# Reshaping a nanobody against a Serratia YdgH/BhsA/McbA-like protein

The starting design is a nanobody that rests all three CDR loops, and a little of its framework, against a YdgH/BhsA/McbA-like domain-containing protein from Serratia.

Starting design: QVQLQESGGGLVQAGDSLRLSCAASGRTSSTLTMGWFRQAPGKEREFVAGILLIGDITHYADFVKGRFTISRDNVKNTVYLQMNSLKPEDTAVYYCAAYSVIIRLLEPEQYDYWGQGTQVTVSS

Target: MTLTRTAALLTLLAALSGCGLMTTTPKPPPPPIAGQAQEVTRAQTFGLEKMTTVSALVHGSPMNVEEAIQKKASASGARYYLIIMNSETVVPGQWYSQAILYR

Folding the sequences together gives this model.
Amino acid sequence: MTLTRTAALLTLLAALSGCGLMTTTPKPPPPPIAGQAQEVTRAQTFGLEKMTTVSALVHGSPMNVEEAIQKKASASGARYYLIIMNSETVVPGQWYSQAILYR
Amino acid sequence: QVQLQESGGGLVQAGDSLRLSCAASGRTSSTLTMGWFRQAPGKEREFVAGILLIGDITHYADFVKGRFTISRDNVKNTVYLQMNSLKPEDTAVYYCAAYSVIIRLLEPEQYDYWGQGTQVTVSS
Repeated sequence: MTLTRTAALLTLLAALSGCGLMTTTPKPPPPPIAGQAQEVTRAQTFGLEKMTTVSALVHGSPMNVEEAIQKKASASGARYYLIIMNSETVVPGQWYSQAILYR
Repeated sequence: QVQLQESGGGLVQAGDSLRLSCAASGRTSSTLTMGWFRQAPGKEREFVAGILLIGDITHYADFVKGRFTISRDNVKNTVYLQMNSLKPEDTAVYYCAAYSVIIRLLEPEQYDYWGQGTQVTVSS
């Protein structure tokens, strides 16, 4: 039985900043690409207008569900998206993701 | 913390039906998905059926072949497994599982919870 299956991908940078998880320094989002939504970090969202939240459920890998999210974000006319959840379900190999879309 | 309690197992004859229940209690609001697994003596635990609680999207192992149905009662925080046309090879301990996702320090963390199991025995 596992209690936690999520890897902490950014912990080193946060640890070097001392209280970095308590504060977030704003960063500019990348320049927009016409017709193609781009993934951003939370630090890159401070000046962005939230549109909506989308989800995807696919069989395969985390990359497959992230691709599905990117396609939905692009189809919605969003310029950016922030993935807030990527989780395998109790169904082996099934992945669920949620993302916030931004103009 | 989520606690899961299975019930509804027992001894039945081939061709009979049983309905298993899994009552969830505790901090269930973060539960994303629930399902059923089974383990026969000397075999590995195997997936039976799952449900995503967002939209009640279901999936079944191939061996089910339409005989079992997973469902839930949102009001009671209970998930069911309706098992029809039972065969002796369905004999196993059936376990309920729940996977929850909690945001901690801006990172999602997944936790799995398991019930104690309920015995299903199908005689010829």

Residues are numbered sequentially along each chain, not by an antibody scheme. The binder covers the target's strand residues Leu57, Met85 and Tyr96 and the loop from Thr89 to Pro92, while CDR3 also reaches the target's Leu3 and Thr4. All structures and binding effects here come from computation rather than measurement. Each design is compared with its parent, the best design so far.

## L52Y

The binder's Leu52, in CDR2, lies against the target's Leu57 and Tyr96. What does tyrosine do here?

Predicted affinity decreases sharply, and the design cannot be placed on the target with confidence. The rigid ring is probably too large for the space leucine fills.

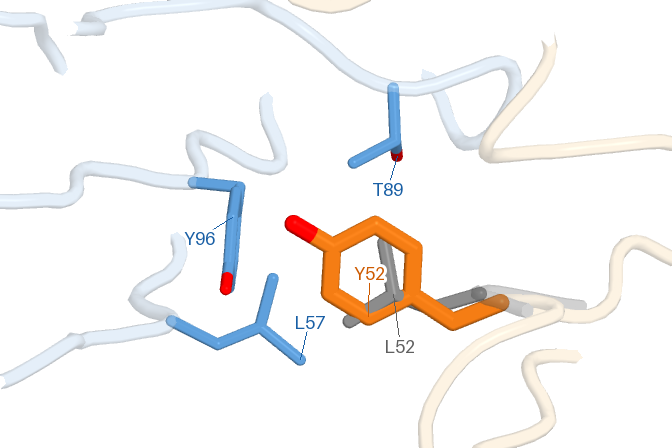
L52Y overlaid on the parent's pose, with the old side chain gray, the new one orange, and target Leu57, Thr89 and Tyr96 blue. In every panel, a dashed line is a polar contact in that particular model; the text goes by what most predictions agree on, which may be fewer bonds.

## E109K

Glu109 in CDR3 rests on the target's Thr4. Does reversing its charge matter?

Predicted affinity is essentially unchanged, so the parent stays. Lys109 makes no lasting contact with the target, which suggests that touching Thr4 contributes little.

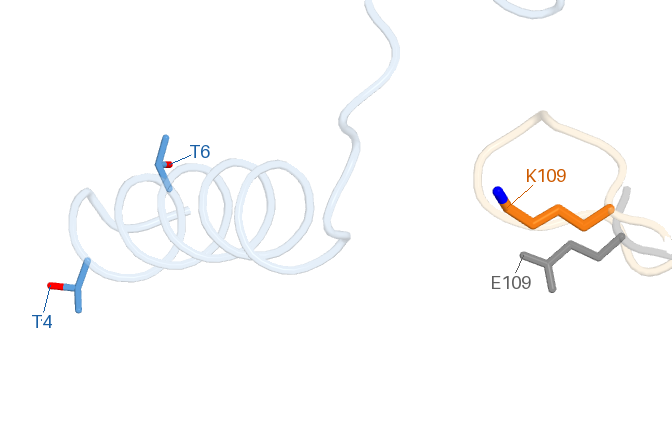
E109K with target Thr4 and Thr6.

## L32S

Leu32 in CDR1 sits against the target's Met85 and Tyr96. How does a small, polar serine compare?

This design is expected to be a much weaker binder, and no reliable pose emerges. Serine likely offers too little nonpolar surface to cover the methionine and the aromatic ring.

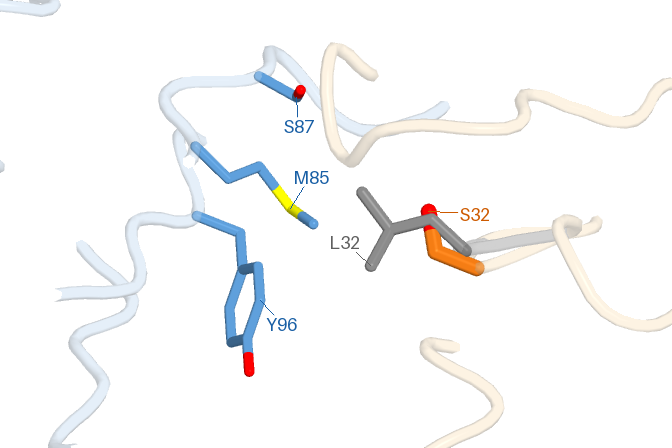
L32S overlaid on the parent's pose, near target Met85, Ser87 and Tyr96.

## L32G

What if glycine replaces the binder's Leu32, removing the side chain that meets the target's Met85 and Tyr96?

Predicted affinity again decreases steeply, with no dependable placement. Lost hydrophobic packing would explain this result as it does serine's, and glycine may also loosen the loop.

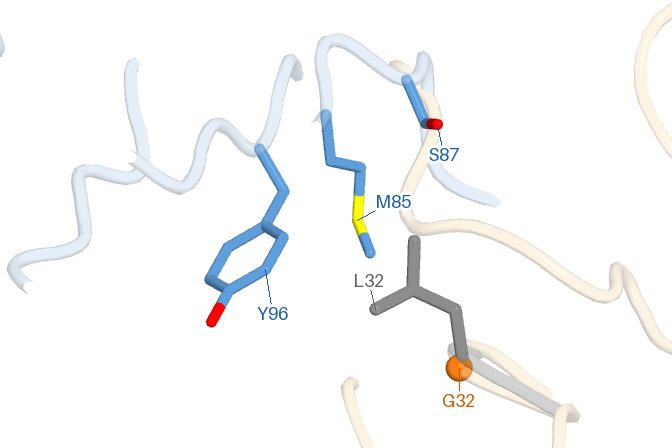
L32G overlaid on the parent's pose, near target Met85, Ser87 and Tyr96.

## Y99H

Tyr99 in CDR3 lies against the target's Thr89 and Val90. How does histidine, another aromatic residue, fare?

The result is expected to be a far weaker binder, and its position on the target is uncertain. The smaller, more polar ring probably covers this loop less well.

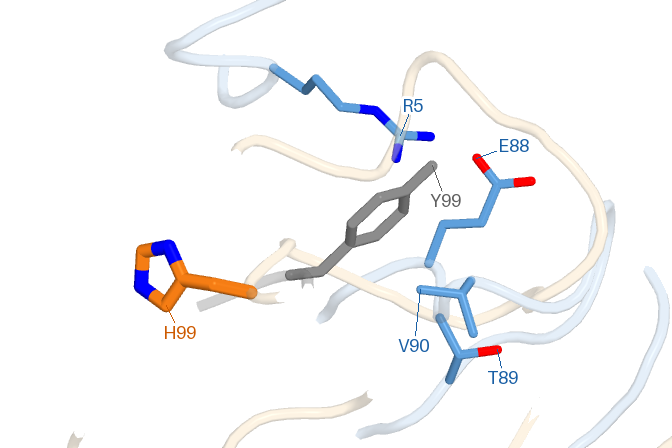
Y99H overlaid on the parent's pose, with target Arg5, Glu88, Thr89 and Val90.

## T33P

Thr33 in CDR1 contacts the target's Thr89 and Val90 and hydrogen-bonds to the Val90 backbone. What follows from a proline replacement?

A large decrease in predicted affinity follows, without a trustworthy pose. Proline has neither a hydroxyl nor a backbone NH to donate a hydrogen bond, and its ring may also distort CDR1.

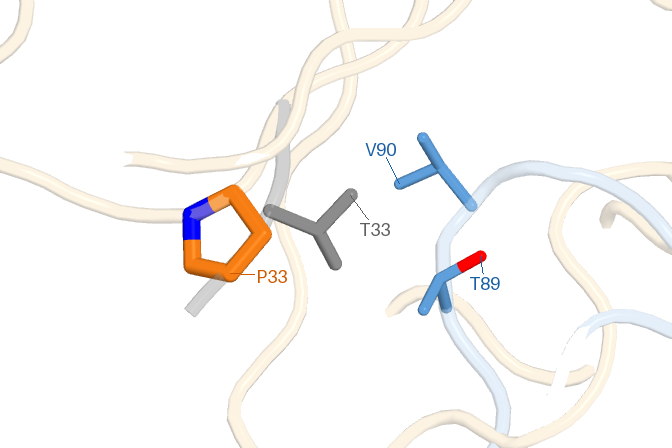
T33P overlaid on the parent's pose, beside target Thr89 and Val90.

## Q110R

Gln110 in CDR3 only grazes the target's Arg5, Ser87 and Glu88. Does arginine make a difference?

Predicted affinity increases, and this design becomes the parent. Arg110 merely brushes Ser87 and Glu88, so direct contacts do not explain the gain. Attraction to the negatively charged Glu88 is one possibility.

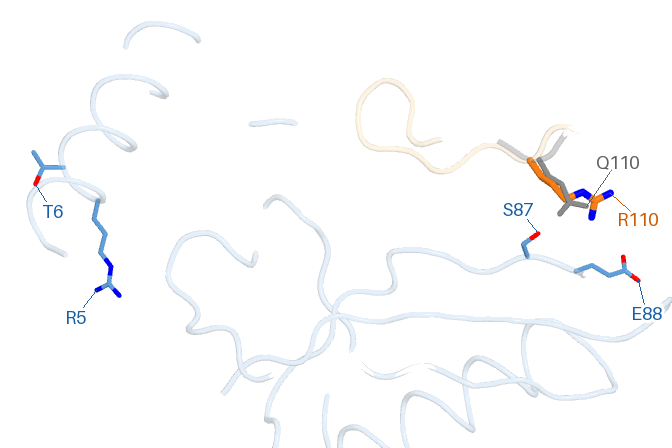
Q110R with target Arg5, Thr6, Ser87 and Glu88.

## Y99H revisited

Histidine again replaces the binder's Tyr99, which meets the target's Thr89 and Val90. How does it fare in the current parent?

Once more, predicted affinity decreases greatly and the pose is unresolved. Arg110 apparently cannot make up for the loss of tyrosine's broader ring.

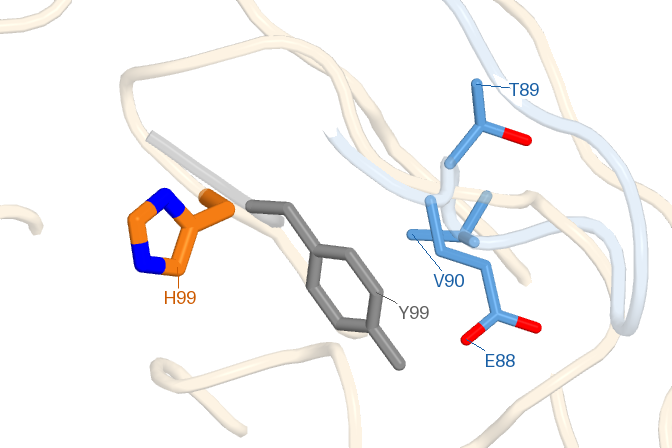
Y99H overlaid on the parent's pose, with target Glu88, Thr89 and Val90.

## I51V

Ile51 in CDR2 makes only glancing contact with the target's Val90. What happens with valine, one carbon smaller?

The design is expected to bind about as well as the parent, which is retained. Val51 is just as marginal to Val90, so the missing carbon probably does little at the interface.

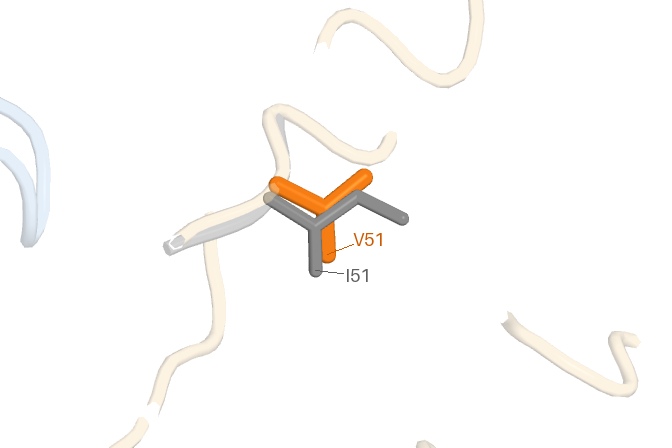
I51V, with no target residue near enough to be drawn.

## Y99S

Serine keeps a hydroxyl but has no ring. What does it do in place of the binder's Tyr99, against the target's Thr89 and Val90?

It is expected to give a much weaker binder, for which no convincing pose is found. A hydroxyl on a short side chain seems no substitute for tyrosine's reach and packing surface.

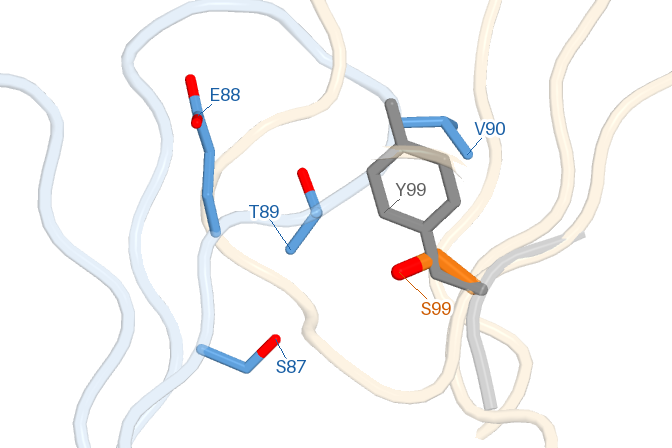
Y99S overlaid on the parent's pose, with target Ser87, Glu88, Thr89 and Val90.

## P108Y

Pro108 in CDR3 just reaches the target's Ile84. What is the effect of a tyrosine here?

The design is expected to be a stronger binder and becomes the parent, now carrying P108Y/Q110R. Tyr108 lies along the target's Ile84, Met85 and Asn86 and hydrogen-bonds to the Asn86 backbone. Elsewhere, the binder's Ile103 gains contact with target Met85 as its Leu32 loses it, and the binder's Leu105 settles against target Arg42. The gain likely reflects fuller coverage of this strand, perhaps helped by CDR3 resettling without proline's constraint.

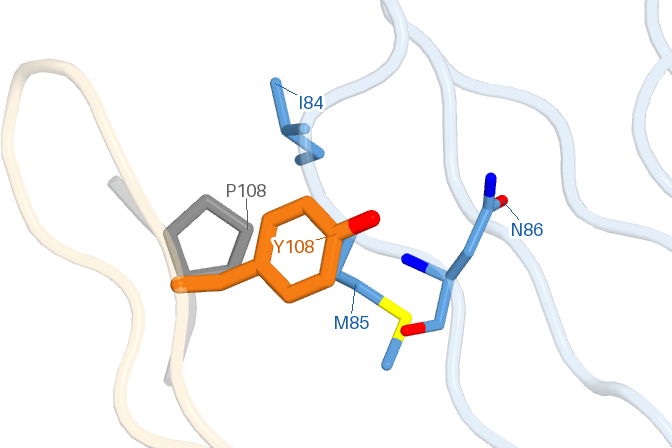
P108Y with target Ile84, Met85 and Asn86.

## V101G

Val101 in CDR3 leans on the target's Met85. How does the design respond to glycine?

Its predicted affinity decreases sharply, and it has no well-defined pose. Removing valine probably leaves a gap beside Met85 and may make CDR3 too flexible.

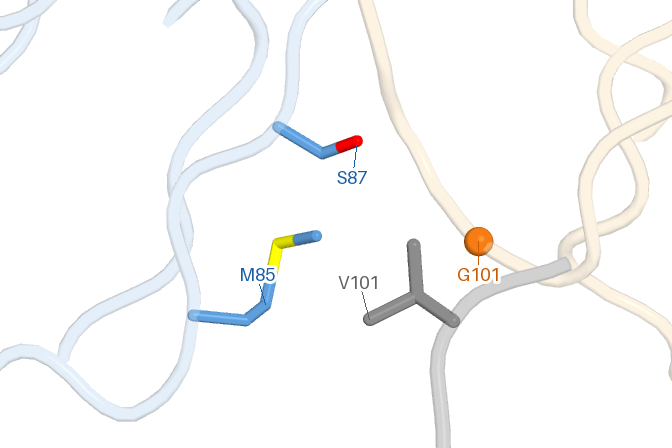
V101G overlaid on the parent's pose, near target Met85 and Ser87.

## L32F

In this parent, the binder's Leu32 rests on the target's Tyr96. What does the larger phenylalanine do?

Predicted affinity holds about level, and leucine stays. Phe32 keeps Tyr96 and adds the target's Met85 and Thr89. The site seems to accept another large hydrophobic residue, though the extra contacts bring no clear benefit.

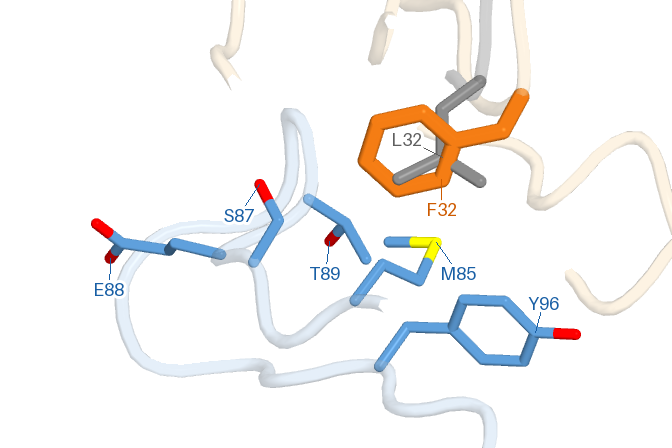
L32F with target Met85, Ser87, Glu88, Thr89 and Tyr96.

## L32I

Isoleucine matches leucine in size but branches closer to the backbone. Does that matter where the binder's Leu32 meets the target's Tyr96?

This design is expected to be a weaker binder. Ile32 contacts the target's Met85 instead of Tyr96, and a new salt bridge from binder Arg110 to target Glu88 does not compensate. Together, the replacements at position 32 suggest a need for a hydrophobic side chain shaped to reach Tyr96.

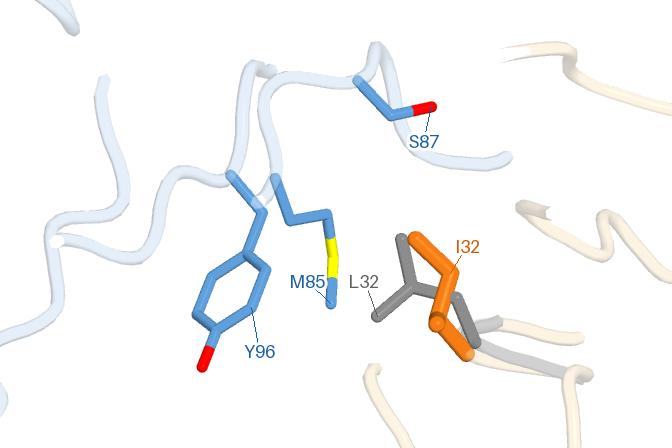
L32I with target Met85, Ser87 and Tyr96.

## Y99D

What happens when aspartate replaces the binder's Tyr99 against the target's Thr89 and Val90?

Predicted affinity decreases heavily, leaving no credible pose. Like histidine and serine, aspartate probably cannot reproduce tyrosine's packing, and its negative charge may be unwelcome near the target's Glu88.

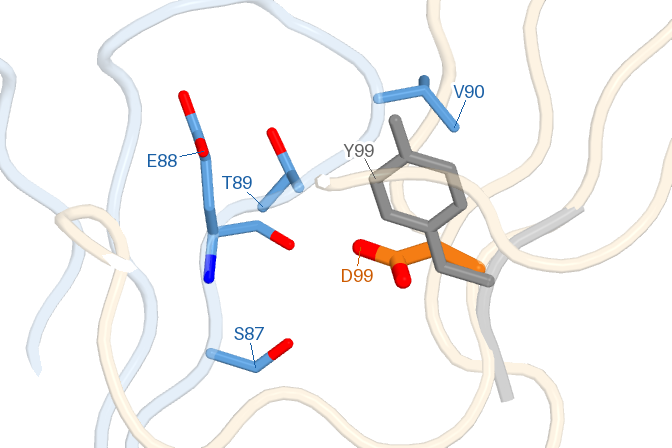
Y99D overlaid on the parent's pose, with target Ser87, Glu88, Thr89 and Val90.

## R110K

The binder's Arg110 lightly touches the target's Ser87 and Glu88. How does lysine, with the same charge, compare?

Predicted affinity decreases, so arginine stays. Lys110 hydrogen-bonds to the Glu88 backbone, but packing is lost between binder Leu105 and target Arg42, and between binder Tyr108 and target Ile84. The new bond may come at the cost of shifting CDR3, and positive charge alone does not seem to account for arginine's advantage.

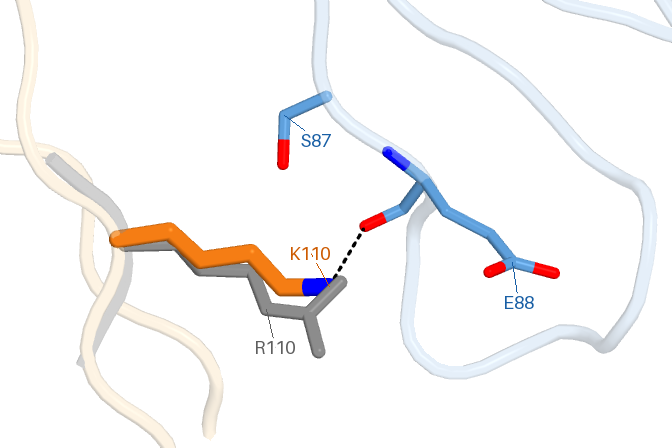
R110K near target Ser87 and Glu88, with the parent overlaid on the new pose.

## G35N

Gly35 in CDR1 makes faint contact with the target's Val90. What does adding an asparagine side chain do?

A far weaker binder is expected, with no reliable placement on the target. There may be no room for a side chain where Val90 nestles against the nanobody.

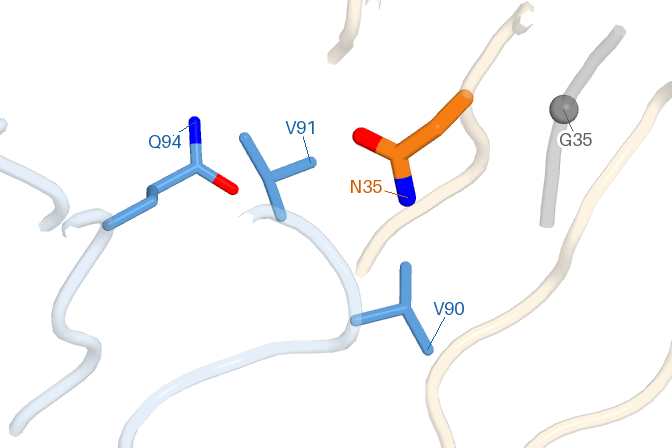
G35N with target Val90, Val91 and Gln94.

## L105F

Leu105 in CDR3 lies against Arg42, in a target helix, and hydrogen-bonds to it through its own backbone. Does phenylalanine change anything?

Predicted affinity stays about the same, and the parent is kept. Phe105 preserves both interactions, plausibly because the hydrogen bond needs no particular side chain and either residue can lie along the arginine.

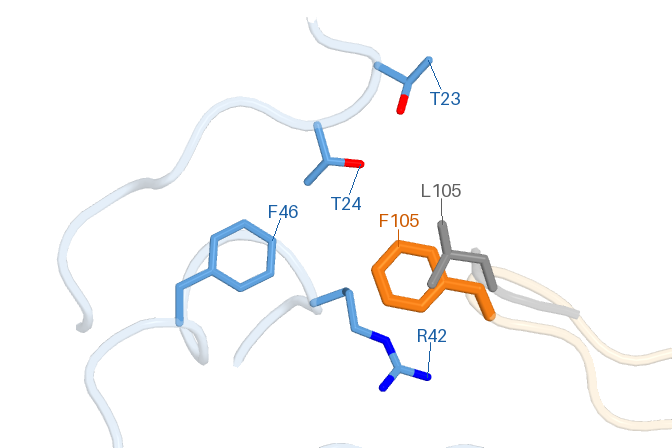
L105F with target Thr23, Thr24, Arg42 and Phe46.

## G35S

Serine is smaller than asparagine. How does it fare in place of the binder's Gly35, which skims the target's Val90?

Here too predicted affinity decreases greatly, and the pose is uncertain. Even a small polar side chain may crowd Val90 or disturb the nanobody's own packing.

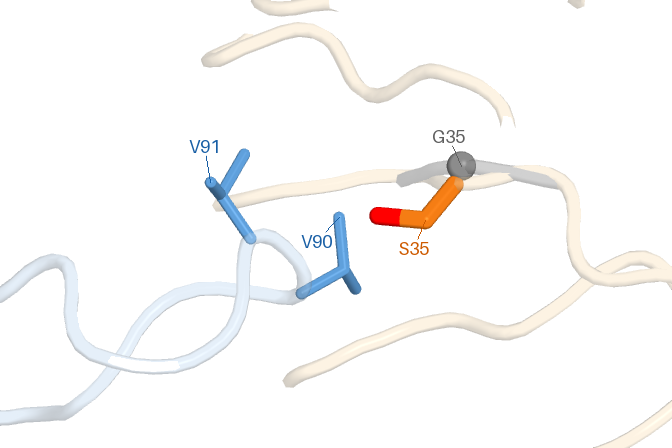
G35S overlaid on the parent's pose, beside target Val90 and Val91.

## What this target wants from a binder

The best design overall is P108Y/Q110R, which has a confidently modelled interface and is expected to be a much stronger binder than the starting design.

Final design: QVQLQESGGGLVQAGDSLRLSCAASGRTSSTLTMGWFRQAPGKEREFVAGILLIGDITHYADFVKGRFTISRDNVKNTVYLQMNSLKPEDTAVYYCAAYSVIIRLLEYERYDYWGQGTQVTVSS

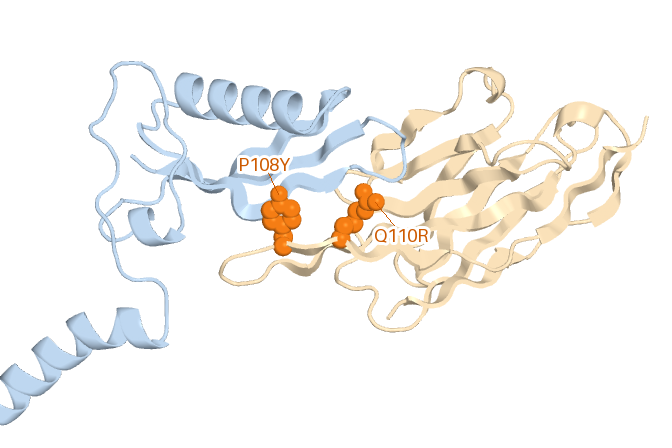
The final complex, with the target pale blue, the binder pale orange and the P108Y/Q110R side chains as orange spheres.

The predictions favor a close fit around the target's Thr89 to Pro92 loop. On the binder, this means a hydrogen-bonding threonine at 33, tyrosine's broad ring at 99 and glycine at 35. The binder's Phe37, Phe47 and His59 also line this loop, though their roles are untested.

Over the target's Leu57, Met85 and Tyr96, they favor hydrophobic binder residues of particular shapes: leucine at 52, leucine or phenylalanine at 32, and valine at 101. The predicted gains come from CDR3, with Tyr108 covering the target's Ile84 to Asn86 strand and Arg110 sitting near its Glu88. Binder positions 51, 105 and 109 each tolerate the one replacement tried.

The predictions argue against shrinking binder residues 32, 99 or 101, and against isoleucine at 32, proline at 33, serine or asparagine at 35, tyrosine at 52 and lysine in place of Arg110.